# Minibinder variants against a Streptococcaceae GNAT acetyltransferase

The target was an acetyltransferase (GNAT) family protein from Streptococcaceae.

Target sequence: MIIRNVRPEDWVKISEIEANNFSEQEASTKEVIKERCQLIQDTFLVAEIDDQIVGYIEGPVVSQPILEDYLFQGVSKNPVIGGYIAVTSLSIDSHHQQEGIGIALLAALKDLAIAQERLGIILTCHEELISYYEMNGFTSLGLSDSKHGGSIWYLMEWKA

Starting binder: SLSLRVIAALLLGELYFGPPDKKLKFDPSNEKKNKEEIRKRLKEFLKENNIELSEKDIERIVEEVYKEIKKFPKVPFKGDELNIKV

The predicted pose of the binder on its target:
Amino acid sequence: MIIRNVRPEDWVKISEIEANNFSEQEASTKEVIKERCQLIQDTFLVAEIDDQIVGYIEGPVVSQPILEDYLFQGVSKNPVIGGYIAVTSLSIDSHHQQEGIGIALLAALKDLAIAQERLGIILTCHEELISYYEMNGFTSLGLSDSKHGGSIWYLMEWKA
Amino acid sequence: SLSLRVIAALLLGELYFGPPDKKLKFDPSNEKKNKEEIRKRLKEFLKENNIELSEKDIERIVEEVYKEIKKFPKVPFKGDELNIKV
Repeated sequence: MIIRNVRPEDWVKISEIEANNFSEQEASTKEVIKERCQLIQDTFLVAEIDDQIVGYIEGPVVSQPILEDYLFQGVSKNPVIGGYIAVTSLSIDSHHQQEGIGIALLAALKDLAIAQERLGIILTCHEELISYYEMNGFTSLGLSDSKHGGSIWYLMEWKA
Repeated sequence: SLSLRVIAALLLGELYFGPPDKKLKFDPSNEKKNKEEIRKRLKEFLKENNIELSEKDIERIVEEVYKEIKKFPKVPFKGDELNIKV
């Protein structure tokens, strides 16, 4: 297995995984994914097995540990150093789930955050996943202000 | 190449969140047996991926993985990979 930064051309396979794993309401469009593969490559990682993309983790850098809904509308180029990586997608091909790839991508993102002198990583999750992220070194910051998908979200933080 | 952090995460993912035939049969009364199995599985992973680690780094990963499994004896959800949208 290889973990690497995304390439611009990877949007095709990533879009397939995205569409298979999320509802039409939640899945990023091909155009959004293609833009992220170009603009935030430095915080966009893919996992490969046998030269096939089997999972990815991505998110733009934000200045404060607050994850807001505007992050799904579009992204800008990341700063060279500092800020928080705000995870907007973590997705694993359905044929490769339960193999630890998600934990590995998250671990690789931590290494990347340290190398880029980021302050940390933030994400949101449903209540039932808080313990999963605590096992992965995250701390719950409580309820998020995010209303994405009409769900209740908990903000999680990993400090670099 | 994979960092020590990523290797430990992959091993933890298989032993703890993997399918029943891949999970560690954790025995809280037998630390030595648990660590021997973790070490065996790590060495198999390293061989399959053509990764060479020092014995010191192997033992660091074994200790780290053992401590995480011992600290969280039950996972509150199935060991599926997460698809996160925010």

All structures and binding effects described here came from computational prediction, not laboratory measurement.

## 1. F17→V

F17→V was predicted to be strongly unfavorable for binding. In the starting binder, the first template, F17 on helix 1 lay against target I103, Y132 and M135. Valine may have been too short to cover that hydrophobic patch, although the design could not be placed reliably on the target.

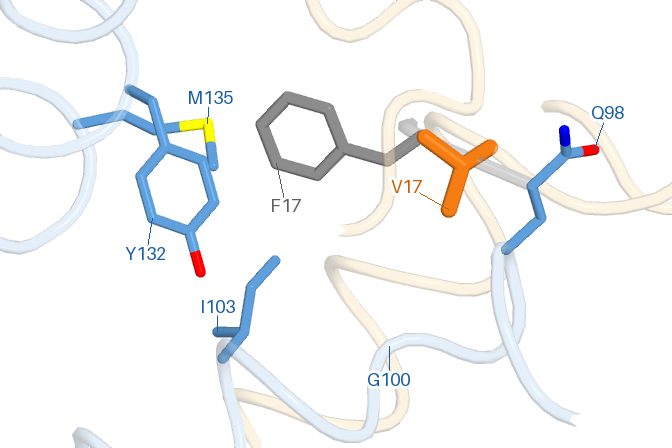
F17→V near target I103, Y132 and M135, with the old side chain gray, the new one orange and target residues blue. The close-ups each come from a single predicted structure, whose polar contacts are dashed; the text goes by what most predictions agree on, which may be fewer bonds.

## 2. R5→M + F17→Q + L82→E

For mutant R5→M + F17→Q + L82→E, predicted binding was greatly diminished. The changes removed R5's charge opposite target D111, made position 17 polar, and put an acid where L82 had met target L129 and Y132. Any of these could have hurt, and no dependable complex emerged to distinguish them.

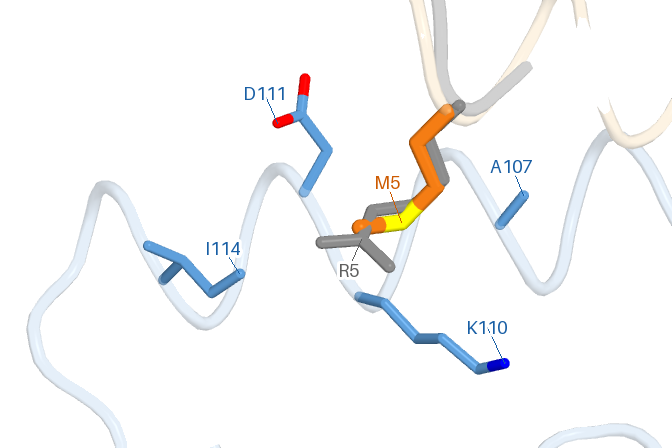
R5→M beside target A107, K110, D111 and I114.

## 3. L10→F

The L10→F design was expected to bind about as well as the template. The ring on helix 1 kept leucine's contacts with target M1 and A104 and also reached E99 and G100. The wider coverage apparently added little, and leucine stayed.

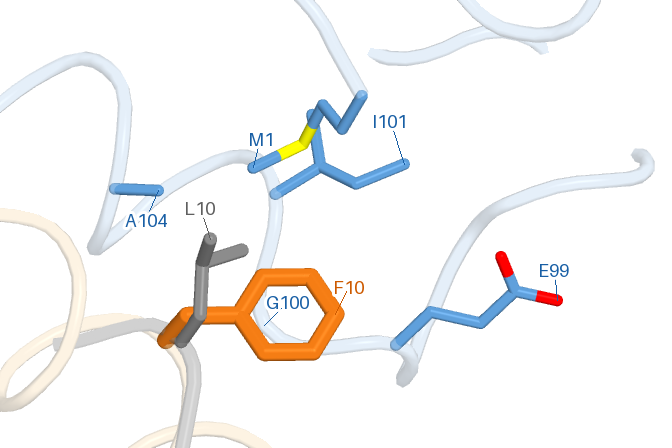
L10→F with target M1, E99, G100 and A104.

## 4. F72→W

With F72→W, the binder's modelled grip neither tightened nor loosened. This loop residue kept target M135 and exchanged E134 for I103. Binder F77 replaced P76 against target S131, while binder L12 left M135. The larger ring seemed merely to redistribute packing and was not retained.

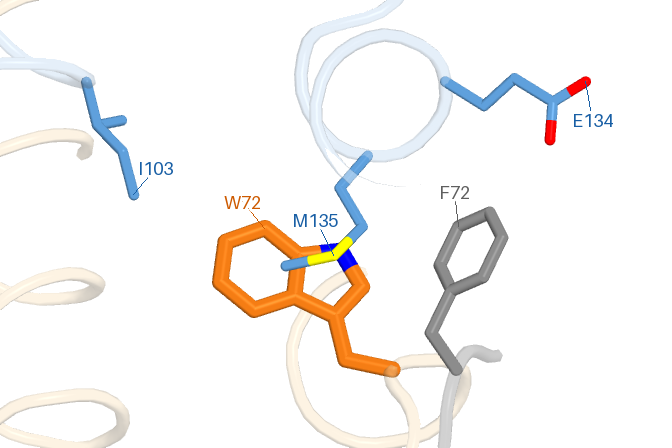
F72→W beside target I103, E134 and M135.

## 5. D80→Q

D80→Q had essentially no predicted effect on binding. The aspartate on helix 4 had rested against target Q98, whereas glutamine only grazed Q97, Q98 and Y132. Binder F17 also traded target M135 for Q98. The acid appeared dispensable in this arrangement, and the template stood.

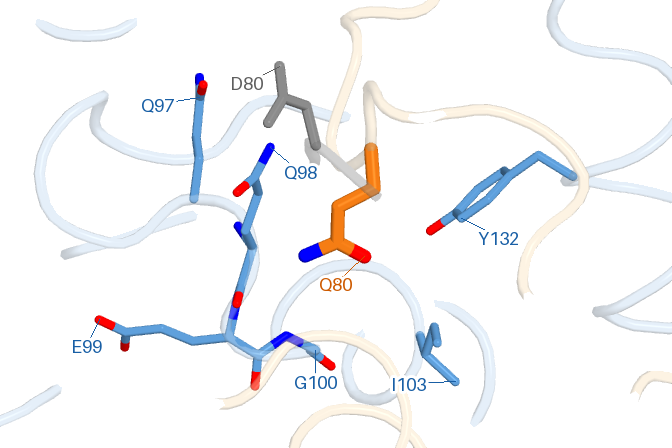
D80→Q near target Q97, Q98 and Y132.

## 6. F72→H + E81→F + N83→V

In mutant F72→H + E81→F + N83→V, computed binding was preserved. Binder H72 still met target E134 and M135, and F81 added target Q98 to Q97. V83 packed against target L90 but gave up asparagine's hydrogen bonds to N21, S91 and the I92 backbone. New packing may have offset the lost bonds; none of the changes was carried forward.

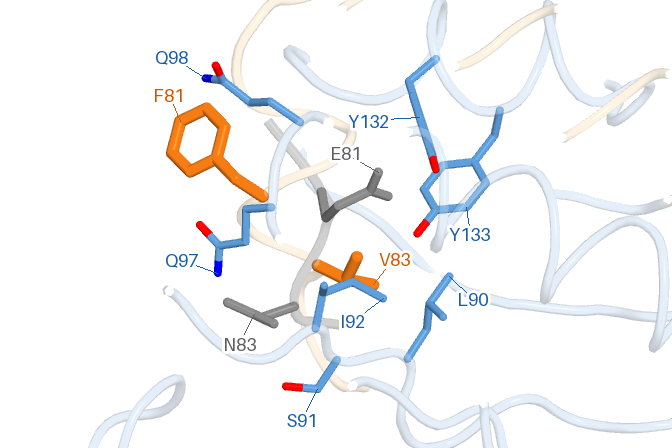
N83→V and E81→F with target L90, S91, I92, Q97 and Q98.

## 7. V6→K

The V6→K design was expected to bind far less tightly than the template. V6 on helix 1 had sat against target A107 and A108, a nonpolar surface that probably offered a long, charged side chain little room or compensation. No trustworthy bound structure was obtained.

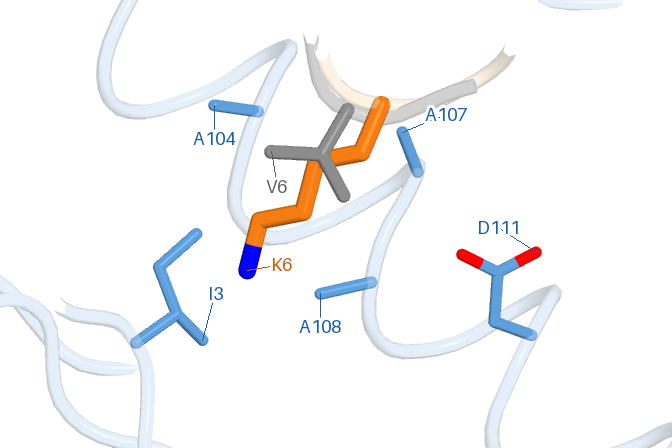
V6→K laid onto the template's pose, near target A104, A107, A108 and D111.

## 8. R5→N

The predicted grip loosened with R5→N. Arginine had stretched along target A107, K110 and D111 and formed a salt bridge with D111. The design's placement was uncertain, but short, neutral asparagine presumably supplied neither the reach nor the charge.

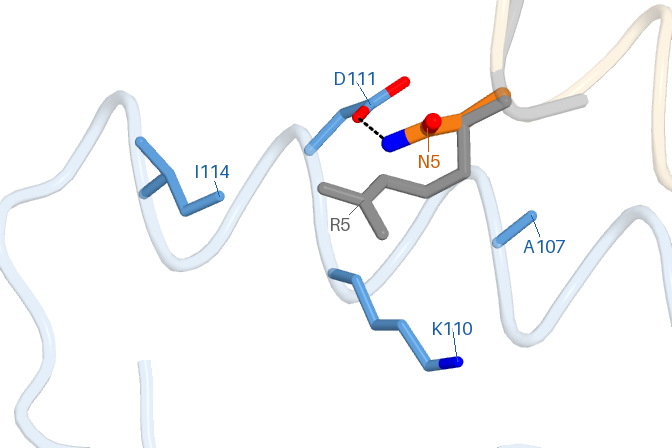
R5→N opposite target A107, K110, D111 and I114.

## 9. V86→L

V86→L was computed to be favorable for binding. At the binder's C-terminus, leucine kept target F72, T88 and T124, exchanged V87 for L67, and gained a backbone hydrogen bond to H148. Its longer reach may have seated the tail better, though binder F17 also moved from target I103 and M135 to Q98 and G100. This design became the template.

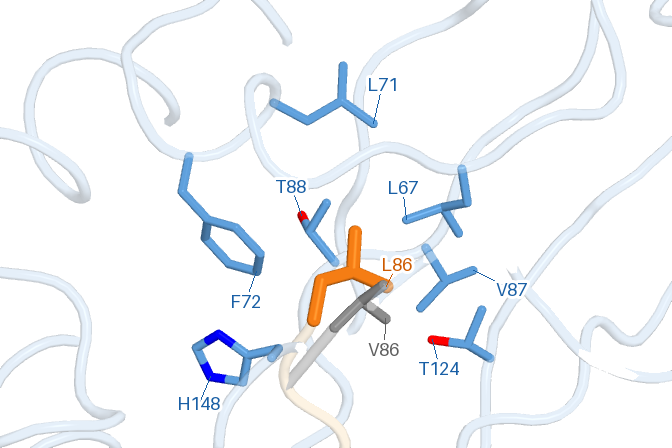
V86→L among target L67, F72, V87, T88, T124 and H148.

## 10. K85→Y

Mutant K85→Y left predicted binding about where it was. The tail lysine had formed a salt bridge with target E18 and a hydrogen bond to S28. Tyrosine lost both, kept target F22, and joined the rings of target F72, H148 and W153, while binder L86 lost target L67 and T124. Aromatic packing plausibly balanced the losses. Lysine stayed.

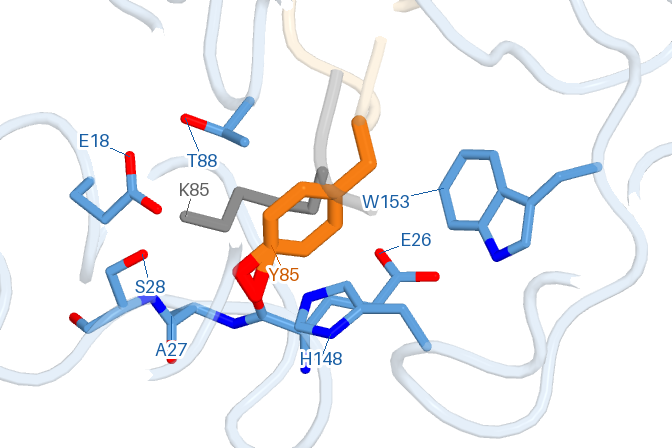
K85→Y with target E18, E26, S28, H148 and W153.

## 11. F77→A + I84→L + L86→V

The F77→A + I84→L + L86→V design was expected to bind more tightly than the template. On helix 4, A77 lost the ring's contact with target L129, and neighboring K78 gained a salt bridge to target E128. L84 kept its backbone bond to target L90 while its packing shifted from L90 and Y133 to L129 and W153. The restored V86 met target F72, V87, T88, L123 and T124.

Binder N83 lost its hydrogen bonds to target S91 and I92, so the gain may have reflected a broader resettling of the tail. No single change could be credited, and all three entered the template.

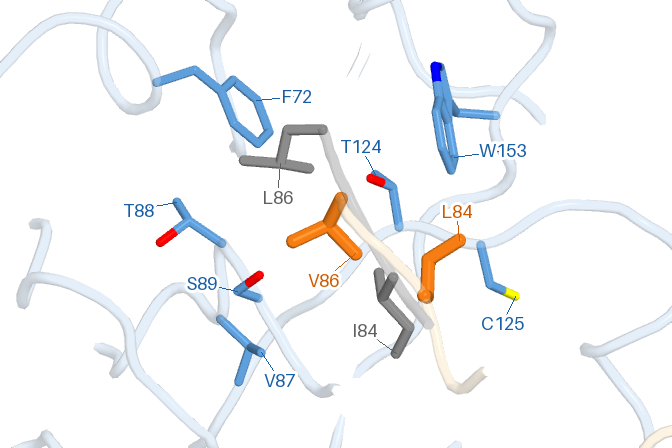
L86→V and I84→L near target F72, V87, T88, T124 and W153.

## 12. P76→H

With P76→H, the modelled hold on the target weakened. Proline, just before helix 4, had packed against target S131 and Y132, which histidine only brushed. The compact, rigid proline probably helped shape this loop to the surface, and it was kept.

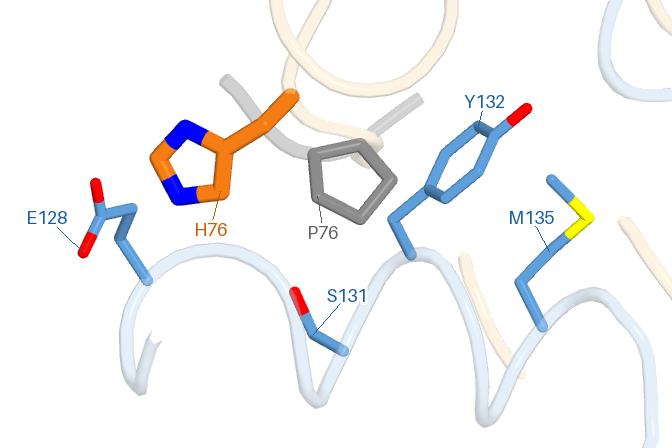
P76→H beside target E128, S131 and Y132.

## 13. R5→E + F17→V + A77→V

R5→E + F17→V + A77→V was predicted to be highly unfavorable. Glutamate put a negative charge where arginine had paired with target D111, and V17 removed a ring that had lain along target Q98, E99 and G100. A77 had scarcely reached target E128. Charge repulsion was a plausible contributor, but the changes came together and gave no reliable complex.

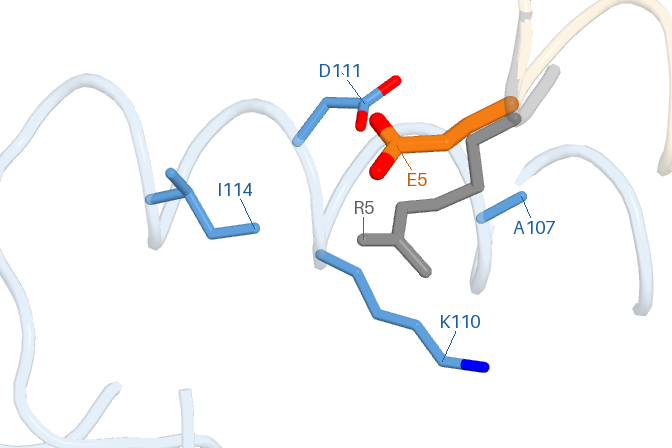
R5→E laid onto the template's pose, facing target A107, K110, D111 and I114.

## 14. L10→F

For mutant L10→F on the current template, computed binding was sharply diminished, unlike in design 3. Phenylalanine touched target M1 and A104, just as leucine had. Binder F17 lost target E99 and G100, while the tail gained contacts with target S91, L123 and L67. These shifts did not explain so large a drop.

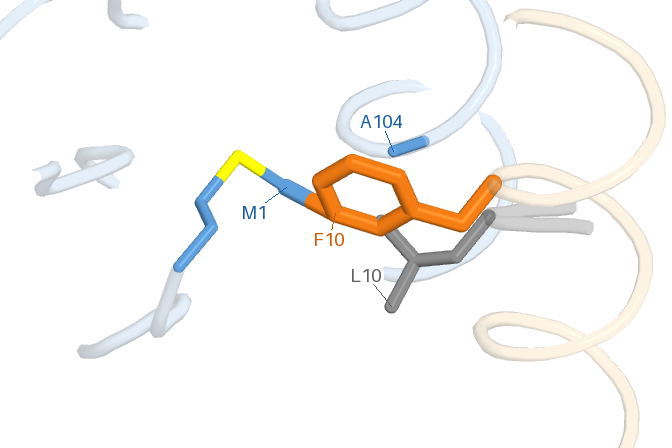
L10→F against target M1 and A104.

## 15. D80→I

The D80→I design was expected to bind less tightly than the template. By now D80 hydrogen-bonded to the target backbone from Q98 through G102 and to Y132. Isoleucine only skimmed Q98, and binder K78 lost its salt bridge to target E128. A nonpolar side chain presumably could not replace this network, which had been absent when glutamine was tolerated in design 5. Aspartate stayed.

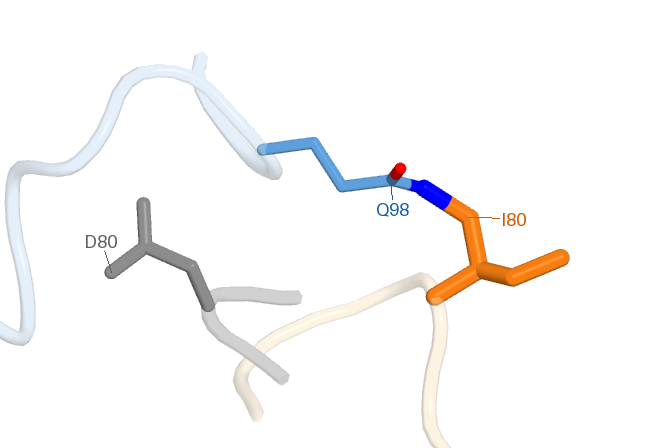
D80→I near target Q98, with the old binder laid onto the new pose.

## 16. E68→T

The predicted grip tightened greatly with E68→T. On helix 3, glutamate had hardly reached target M135, whereas threonine packed against it. Binder A9, P76 and A77 gained target A104, L129 and Q98, respectively, although F17 and P76 shed other contacts. A smaller, uncharged residue likely suited the methionine better, but that contact alone hardly explained the size of the gain. The change was kept.

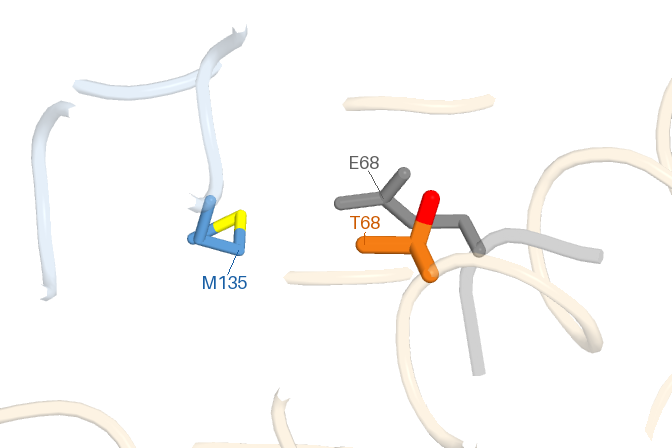
E68→T beside target M135.

## The final design and what the predictions favored

Design 16 was the best overall, with far better predicted binding than the start and a confidently modelled interface. It carried E68→T + F77→A + I84→L, position 86 having returned to valine.

Final binder: SLSLRVIAALLLGELYFGPPDKKLKFDPSNEKKNKEEIRKRLKEFLKENNIELSEKDIERIVEEVYKTIKKFPKVPAKGDELNLKV

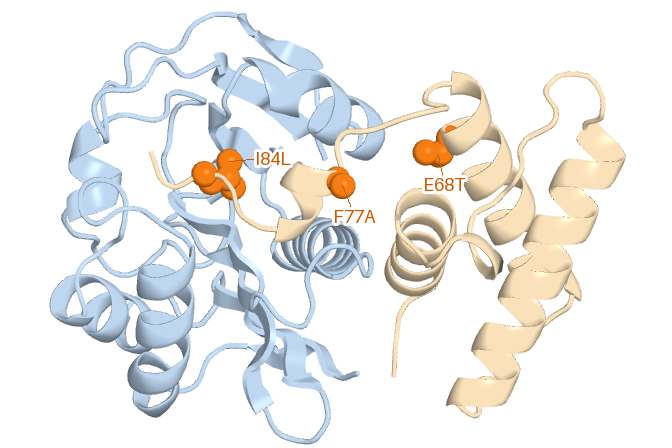
The final complex, with the target pale blue, the binder pale orange and side chains differing from the start as orange spheres.

On binder helix 1, the predictions favored a long, positive R5 for target D111, a compact, nonpolar V6 for target A107 and A108, and leucine at 10. Phenylalanine was preferred to valine at 17, although its partners varied. Around target M135, they favored threonine at binder position 68 and accepted several aromatic rings at 72.

Around helix 4, the favored arrangement had P76 against target L129 and Y132, a small A77, K78 paired with target E128, and D80 bonding to the target backbone from Q98 to I103. In the final tail, N83 made the backbone bond to target L90, K85 paired with target E18, and aliphatic L84 and V86 supplied packing, the latter against target F72, H148 and W153.

The changes to avoid, by these predictions, were shortening or neutralizing R5, placing lysine at 6, shrinking F17, replacing P76 with histidine and making D80 hydrophobic. Extra bulk at 10 was also risky, since its tolerance on one template did not transfer to another.